# A nanobody against a transglycosylase SLT domain

A tryptophan near the end of a helix, just before a proline-bearing loop, marked this site on a transglycosylase SLT domain-containing protein from Gemmatimonadota. Every structure here was modeled, and every effect on binding is a prediction, not a measurement.

Target sequence: MFCVICGQVPQQAAAQTPAPERSTGPLAKATAARENARRAERYDPMFKKYAKRYFGIGFDWRQFKAQAMAESNLDSTATSWVGARGLMQLMPSTFAAIQTVRPEFDRIDNPEWNIAAGIMHNRHLWKLWLPTVPDSERLRFMFGSYNAGEGNIARAHAAAIAKQLEPARWTSIEAIAPEVPRWRYRETLGYVRKIEANYTRIKAP

Starting nanobody: QVQLQESGGGLVQAGGSLRLSCAASGSGSKPYRMGWYRQAPGKQREFVAISLSGATFYAGSVKGRFTISRDNAKNTVYLQMNSLEPEDTAVYYCNVLTYDGEYWGQGTQVTVSA

Backbone model:
């Protein structure tokens, strides 16, 4: 019974984690940095393509890359505890709704279709807020709605009106968020801030 | 494809009321946002009212006079327009947003005489 140590200990004691010192020289650091940059840029062509398709040539595709960094850290295999999938952490129900108008999006786990569907969902959310939220605020409303569902953000907007706050400002949504029932607002507010931080970092030289 | 049938426009004297309705039919894409825009002669089209997830939103110029309502079972949106003013004279357009696109009605003329 106790021979688990004989069978298991070699694997656990085989913390033959690669020796880190092989990566310490100046040339090795530059090579690793180049490889990390290549991995971080792997999906850039897809973000560019579908940002142009759904938002137009002038929209900065790095907004969606920043979002994917917040959703999955650019891991195409990411799955959340609630079943969100892939680079853009799409719920299967959202992907299925998109498939009714884009039947060529055949698998949620395909990185290209995951990105395309996520950006198409963002276009839908962008248009939802177009009449009532100015351009300067609309990205935050879009990203908040992506995380929380548009219903929670719409209820927050209504609550801001009732409190005589400017409802089309994201700072008003942040202020009223604790008053919206059954909304995990700390996750949503943190998500929007994380996207903005990622975007700033991606744009830095 | 979504098809929109608008009704309820016409000529009314200032202070009067009209009720517009717009039924959406067609493909399985559900309407997420339904609403009304208007365009006066020589003006840009402007937002009037929308219904989104049970919340309602109004342009400042119509707040308190117009009421948007929605029957989700019929995919129909209504605009009750009270206390009409000559400045409300415009073509009123139904607008529906689904996943596959944004759809516009052909427009219905509302004319408010002094």
């Amino acid at each position: 019974m106790f021979c688990v140590i004989c069978g298991q200990v070699p694997q656990q004691a085989a913390a033959q984690t690669p020796a880190p010192e092989r990566s310490t020289g100046p040339l090795a650091k530059a090579t690793a940095a180049r490889e990390n940059a290549r991995r971080a840029e792997r999906y850039d062509p897809m973000f560019k393509k579908y940002a142009k398709r759904y938002f137009g040539i002038g929209f900065d595709w790095r907004q969606f890359k920043a979002q994917a960094m917040a959703e999955s850290n650019l891991d195409s295999t990411a799955t959340s505890w609630v079943g969100a999938r892939g680079l853009m952490q799409l719920m299967p129900s959202t992907f299925a709704a998109i498939q009714t108008v884009r039947p060529e999006f055949d698998r949620i786990d395909n990185p290209e279709w995951n990105i395309a569907a996520g950006i198409m969902h963002n276009r839908h959310l962008w248009k939802l807020w177009l009449p009532t939220v100015p351009d300067s605020e609309r990205l935050r409303f879009m990203f908040g709605s992506y995380n929380a569902g548009e219903g929670n953000i719409a209820r927050a907007h209504a609550a801001a009106i009732a409190k005589q706050l400017e409802p089309a400002r994201w700072t008003s949504i942040e202020a009223i968020a604790p008053e919206v029932p059954r909304w995990r607002y700390r996750e949503t507010l943190g998500y929007v801030r994380k996207i903005e931080a990622n975007y700033t970092r991606i744009k830095a030289p | 494809q979504v098809q929109l049938q608008e009704s309820g426009g016409g000529l009314v004297q200032a202070g009067g009321s009209l009720r517009l309705s717009c039924a959406a039919s067609g493909s399985g894409s559900k309407p997420y946002r339904m609403g009304w825009y208007r365009q006066a002669p020589g003006k840009q089209r402007e937002f009037v009212a929308i219904s989104l997830s049970g919340a309602t939103f109004y342009a400042g110029s119509v707040k308190g006079r117009f009421t948007i309502s929605r029957d989700n079972a019929k995919n129909t949106v209504y605009l009750q327009m009270n206390s009409l003013e000559p400045e409300d004279t415009a073509v009123y357009y139904c607008n529906v947003l689904t996943y596959d696109g944004e759809y516009w009605g052909q427009g219905t003329q509302v004319t408010v005489s002094a």

Numbering is sequential along each chain, without an antibody scheme. The binder's CDR2 initially lay against target Trp129 and its neighbors, CDR1 met target His124, Lys127, Leu128 and Pro131, and CDR3 extended to target Ala97, Ile98, Val101 and His121. Each variant was made from, and compared with, the best design so far, called the template. All edits were to the binder.

(1) Tyr99Phe removed the hydroxyl from a CDR3 residue that packed against target Ala97, Ile98, His121 and His124 and hydrogen-bonded to His121. Predicted affinity fell sharply. Phenylalanine kept all four packing partners but lost the hydrogen bond, suggesting that the ring alone was not enough.

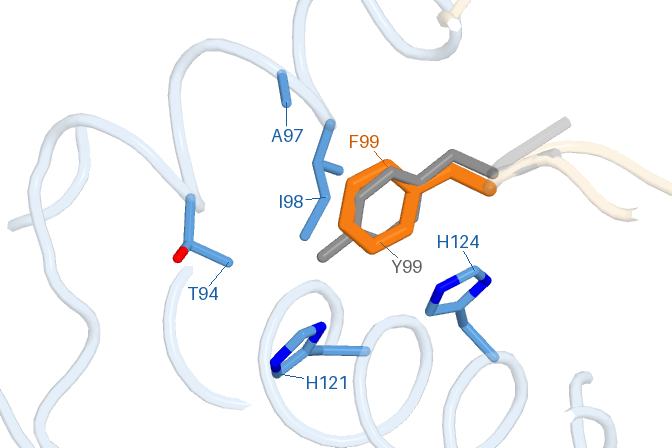
Tyr99Phe near target His121 and His124, with the old side chain gray, the new one orange and target residues blue. Throughout, dashed lines are the polar contacts of just the one model drawn; only those that persist from model to model count as bonds in the text.

(2) Leu97Phe enlarged a CDR3 side chain that rested on target His124, Lys127 and Leu128. The variant came out far behind in the prediction. No reliable binding arrangement emerged, so crowding by the rigid ring is only a possible explanation.

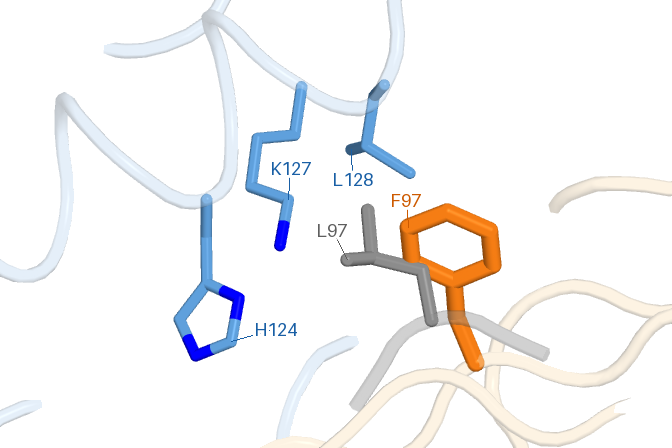
Leu97Phe beside target His124, Lys127 and Leu128.

(3) Ala55Ser/Asp100Ala changed a CDR2 alanine that grazed target Ala154 and a CDR3 aspartate that packed against target Val101. Predicted affinity rose, and the variant became the template. Ser55 brushed target Ala154 and Arg155, while Ala100 only grazed the valine. Removing a charge beside a nonpolar side chain may have helped, but the contacts offered no clear explanation, and neither edit was tested alone.

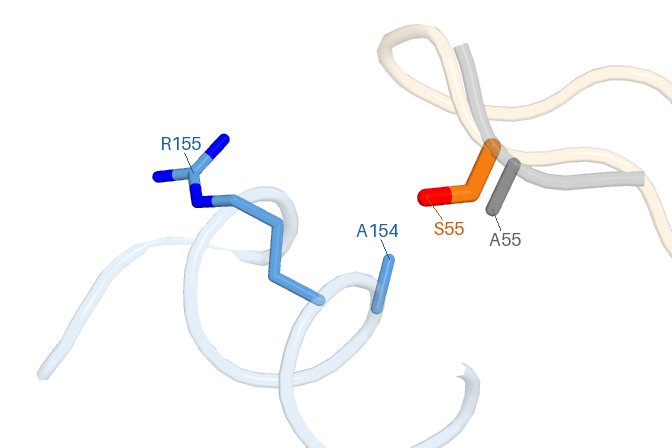
Ala55Ser beside target Ala154 and Arg155.

(4) Leu52Gln put a polar amide in place of a CDR2 leucine lying against target Leu128 and Trp129. In the prediction, it came out behind. Glutamine kept target Leu128 and hydrogen-bonded to Glu150, but lost Trp129. The new bond probably did not repay the loss of nonpolar packing.

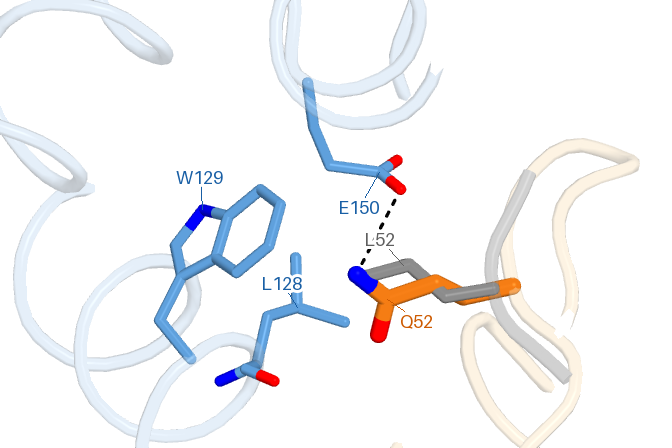
Leu52Gln among target Leu128, Trp129 and Glu150.

(5) Arg33Tyr replaced a CDR1 arginine that hydrogen-bonded to the backbone of target Lys127 and packed against Leu128 and Pro131. Predicted affinity fell. Tyrosine retained only target Leu128, and binder Leu52 lost target Trp129. New hydrogen bonds elsewhere, including one from binder Tyr32 to target Glu150, apparently could not replace the arginine's hold on the backbone.

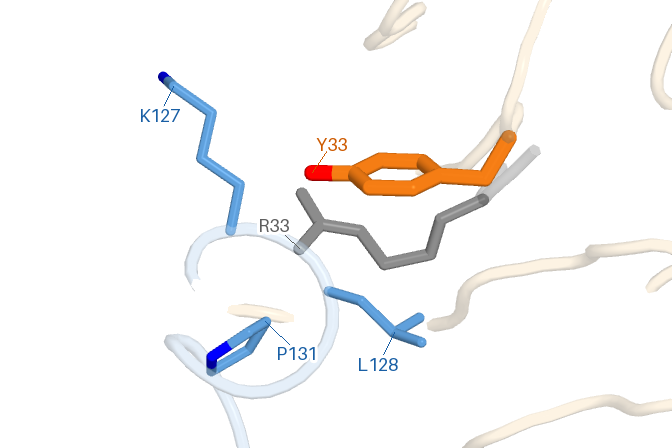
Arg33Tyr beside target Lys127, Leu128 and Pro131.

(6) Tyr99Thr substituted a short, branched alcohol for the tyrosine that spanned target Ala97, Ile98, His121 and His124. A large drop in predicted affinity followed. Threonine packed only on target Ala97 and bonded to His124 through the backbone, while binder Glu102 gained a salt bridge to target Lys127. The threonine hydroxyl presumably sat too close to the main chain to reach target His121.

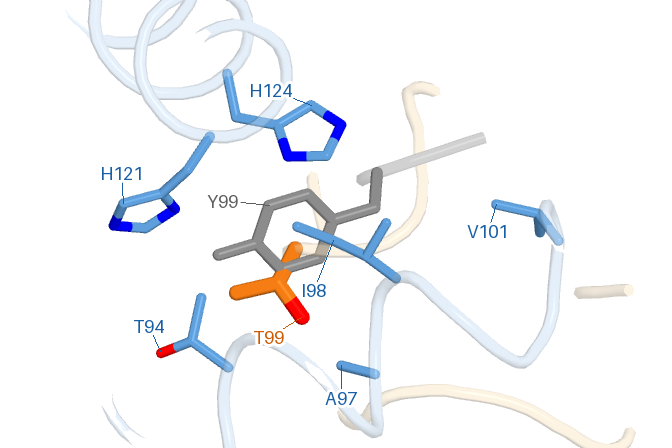
Tyr99Thr near target Ala97, Ile98, His121 and His124.

(7) Ser53Ala took the hydroxyl from a CDR2 residue that had only slight contact with target Glu150 and Gly151. This variant came out ahead in the prediction and was carried forward. Alanine packed against target Glu150, and binder Ala100 settled onto target Val101. A methyl group may have fitted more snugly, with no unpaired hydroxyl to strip of water.

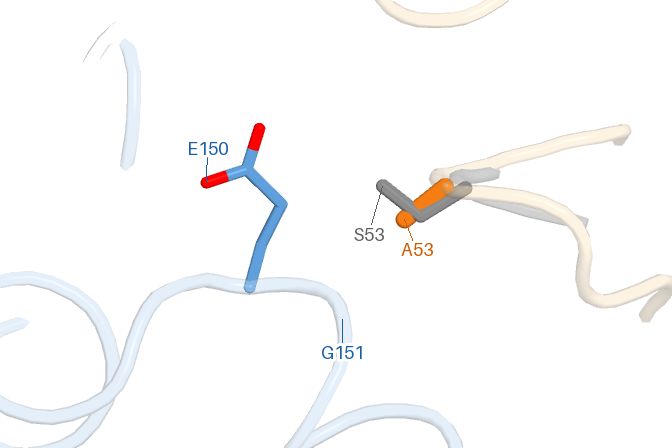
Ser53Ala beside target Glu150 and Gly151.

(8) Ser55Phe placed a large ring where serine had skimmed target Ala154 and Arg155. Predicted affinity was essentially unchanged, and the template kept its serine. The ring packed on target Ala154, Arg155 and Ala158, but binder Phe57 lost target Ala154. Gains and losses may have canceled at this edge of the interface.

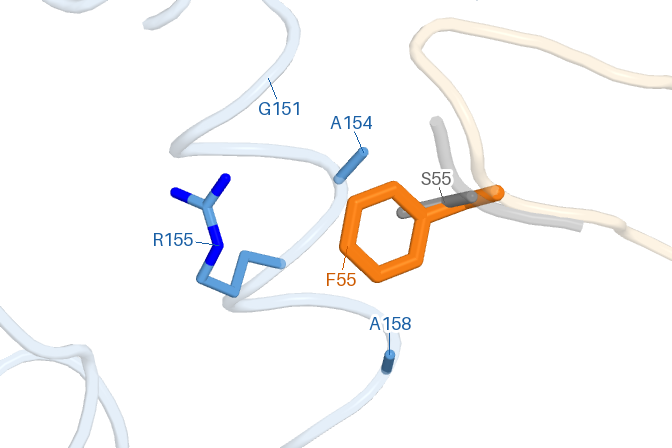
Ser55Phe near target Ala154, Arg155 and Ala158.

(9) Arg33Val shortened the arginine, which in this template bonded to the backbone of both target Lys127 and Leu128 and packed on Leu128 and Pro131. The prediction put the variant far behind. Valine touched only target Leu128, and binder Leu52 and Ala53 lost target Trp129 and Glu150, respectively. It likely lacked both the reach and the hydrogen-bond donors required.

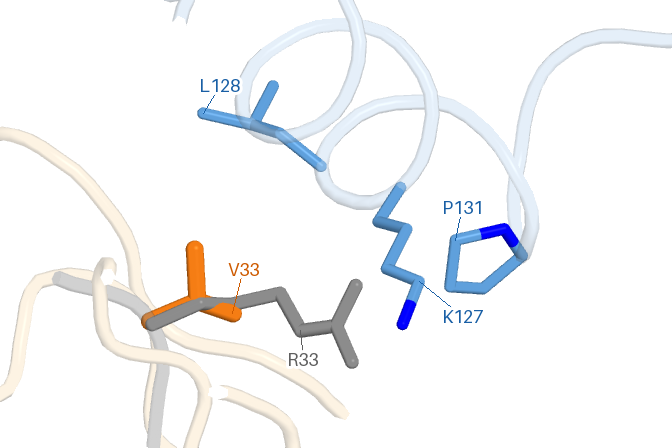
Arg33Val near target Lys127, Leu128 and Pro131.

(10) Arg33Ser/Tyr99Asn put small polar residues in place of the arginine bonded to the target backbone and the tyrosine bonded to target His121. Predicted affinity fell steeply. The complex could not be modeled with confidence. Losing two anchors was a plausible cause, though their shares could not be separated.

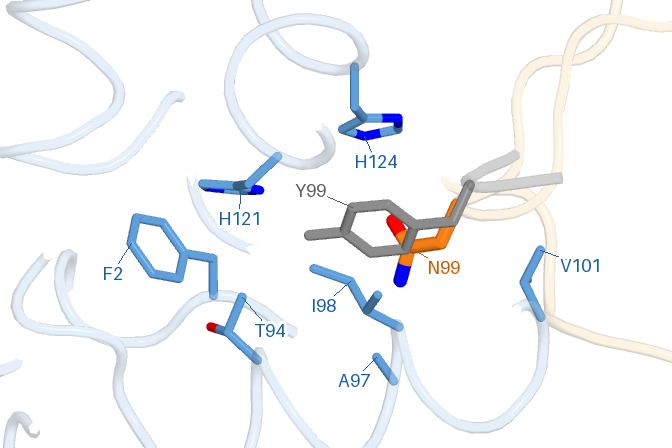
Tyr99Asn near target Ala97, Ile98, His121 and His124, with the variant laid onto the earlier design's pose.

(11) Leu52Phe introduced an aromatic ring at the leucine that touched target Leu128 and Trp129. Predicted affinity rose, making this the new template. Phenylalanine kept both partners and added target Glu150, while contact with target Pro131 passed from binder Tyr37 to Ile50. Taken with the glutamine result, this suggested a space best filled by a broad nonpolar surface.

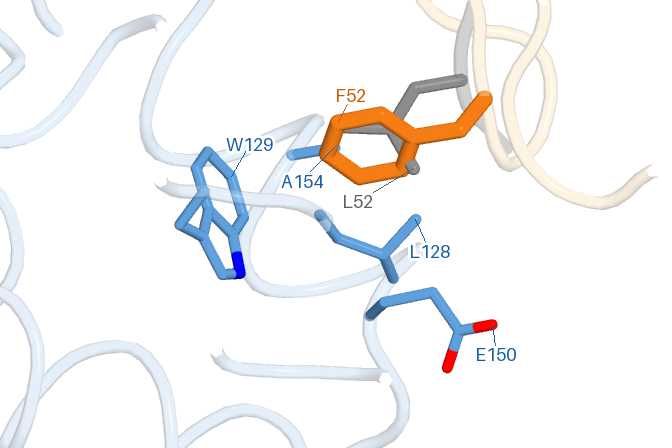
Leu52Phe among target Leu128, Trp129, Glu150 and Ala154.

(12) Arg33Phe exchanged the arginine, bonded to the target Lys127 backbone and packed on Leu128 and Pro131, for a nonpolar ring. The variant finished far behind in the prediction. Like tyrosine and valine, phenylalanine kept only target Leu128, and binder Leu97 lost that same partner. Bulk seemed no substitute for a long, flexible hydrogen-bond donor.

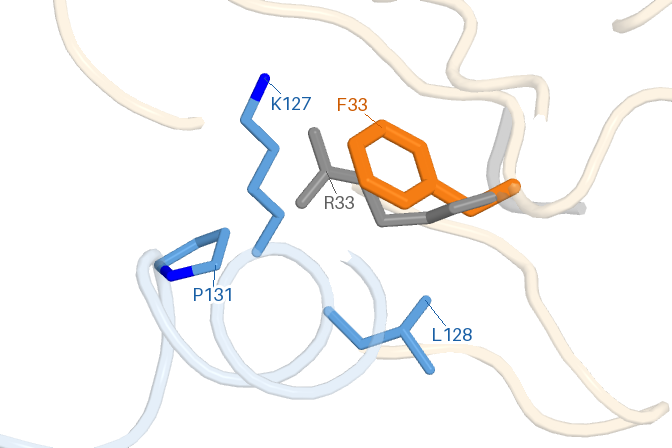
Arg33Phe beside target Lys127, Leu128 and Pro131.

(13) Leu97Tyr set a phenol ring where leucine met target His124, Lys127 and Leu128. Predicted affinity fell. Tyrosine held only target Lys127, and binder Phe57 slipped off target Ala154. Both aromatic replacements thus seemed to fit less well than leucine, although the contacts did not explain why tyrosine's penalty was milder.

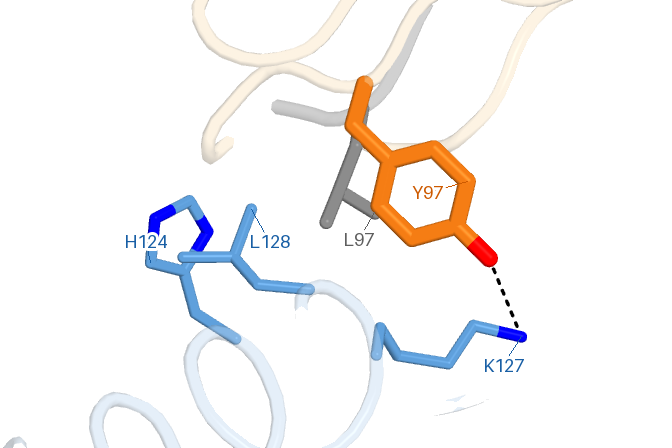
Leu97Tyr beside target His124, Lys127 and Leu128.

(14) Arg33Trp/Tyr99Arg installed large side chains at the positions that hydrogen-bonded to the target Lys127 backbone and to His121. The pair came out far behind in the prediction. With no dependable model, no new contacts could be assigned. Size and hydrogen-bonding ability alone probably could not reproduce the original geometry.

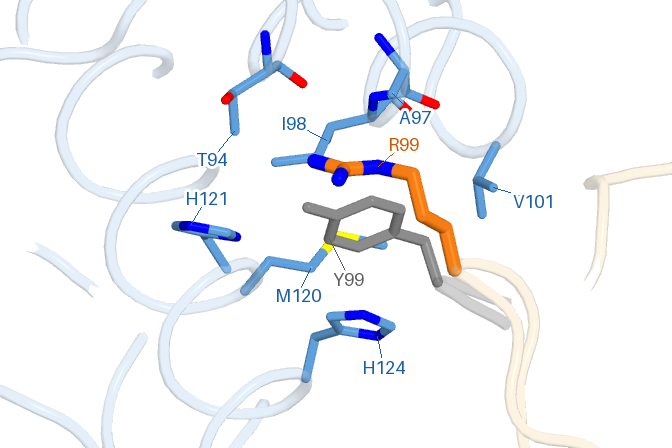
Tyr99Arg near target Ile98, Met120, His121 and His124, with the variant laid onto the earlier design's pose.

(15) Phe57Leu/Thr98Asp altered a CDR2 ring packed against target Trp129, Thr132, Ala154 and His157, and a CDR3 threonine that grazed target His124. Predicted affinity dropped markedly. Leu57 lost target Ala154, Asp98 still barely reached target His124, and binder Ile50 and Leu97 lost target Pro131 and Leu128, respectively. The smaller side chain, the new charge or both could have been responsible.

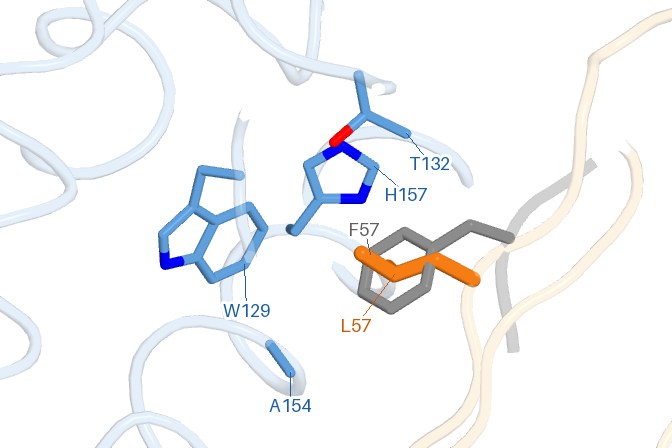
Phe57Leu among target Trp129, Thr132, Ala154 and His157.

(16) Tyr99Asn, now on its own, replaced the ring that packed on target Ala97, Ile98, His121 and His124 and bonded to His121. It left the variant far behind in the prediction. Asparagine only skimmed target Ala97, Val101 and His124, and binder Ala100 lost its packing on the valine. The short amide apparently supplied neither the packing nor the reach to target His121.

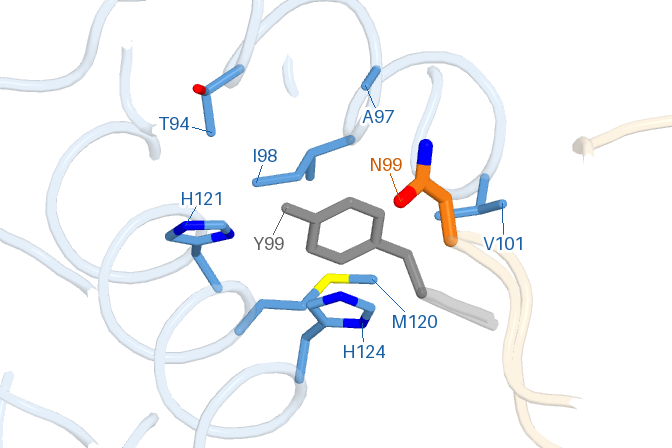
Tyr99Asn near target Ala97, Val101, His121 and His124.

The best design was variant 11, which carried Leu52Phe/Ser53Ala/Ala55Ser/Asp100Ala. Its interface was modeled with confidence, and its predicted affinity was far above that of the starting nanobody.

Final sequence: QVQLQESGGGLVQAGGSLRLSCAASGSGSKPYRMGWYRQAPGKQREFVAISFAGSTFYAGSVKGRFTISRDNAKNTVYLQMNSLEPEDTAVYYCNVLTYAGEYWGQGTQVTVSA

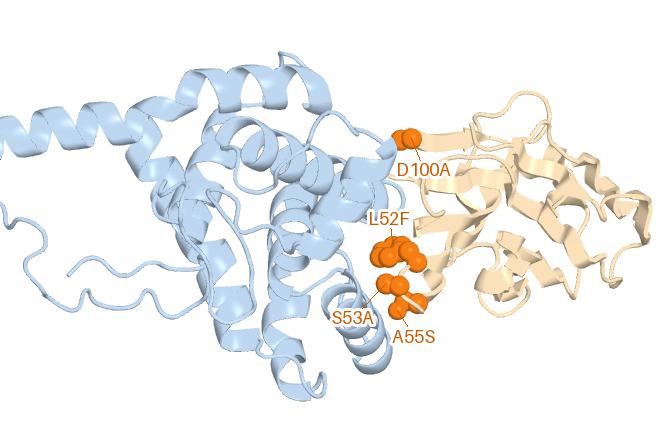
The final complex, with the target pale blue, the binder pale orange and the side chains that differ from the start as orange spheres.

The predictions favored three binder residues left as they began. Tyr99 supplied both a ring for packing and a hydrogen bond to target His121. Arg33 reached the target backbone at Lys127 while lying across Leu128 and Pro131. Leu97 offered a medium-sized aliphatic side chain to target His124, Lys127 and Leu128.

In CDR2, they favored nonpolar surface: phenylalanine at binder position 52 against target Leu128, Trp129 and Glu150, and alanine at 53 against Glu150. Binder Phe57 also covered target Trp129, though its contribution was never isolated. Binder Ser55 and Ala100 were supported only as a pair, and position 55 tolerated a ring without benefit.

The changes to avoid, by these predictions, were any of the tested replacements for binder Tyr99 or Arg33, an aromatic ring at 97, a polar amide at 52, and the Phe57Leu/Thr98Asp combination. New hydrogen bonds or salt bridges did not make up for losing the established contacts.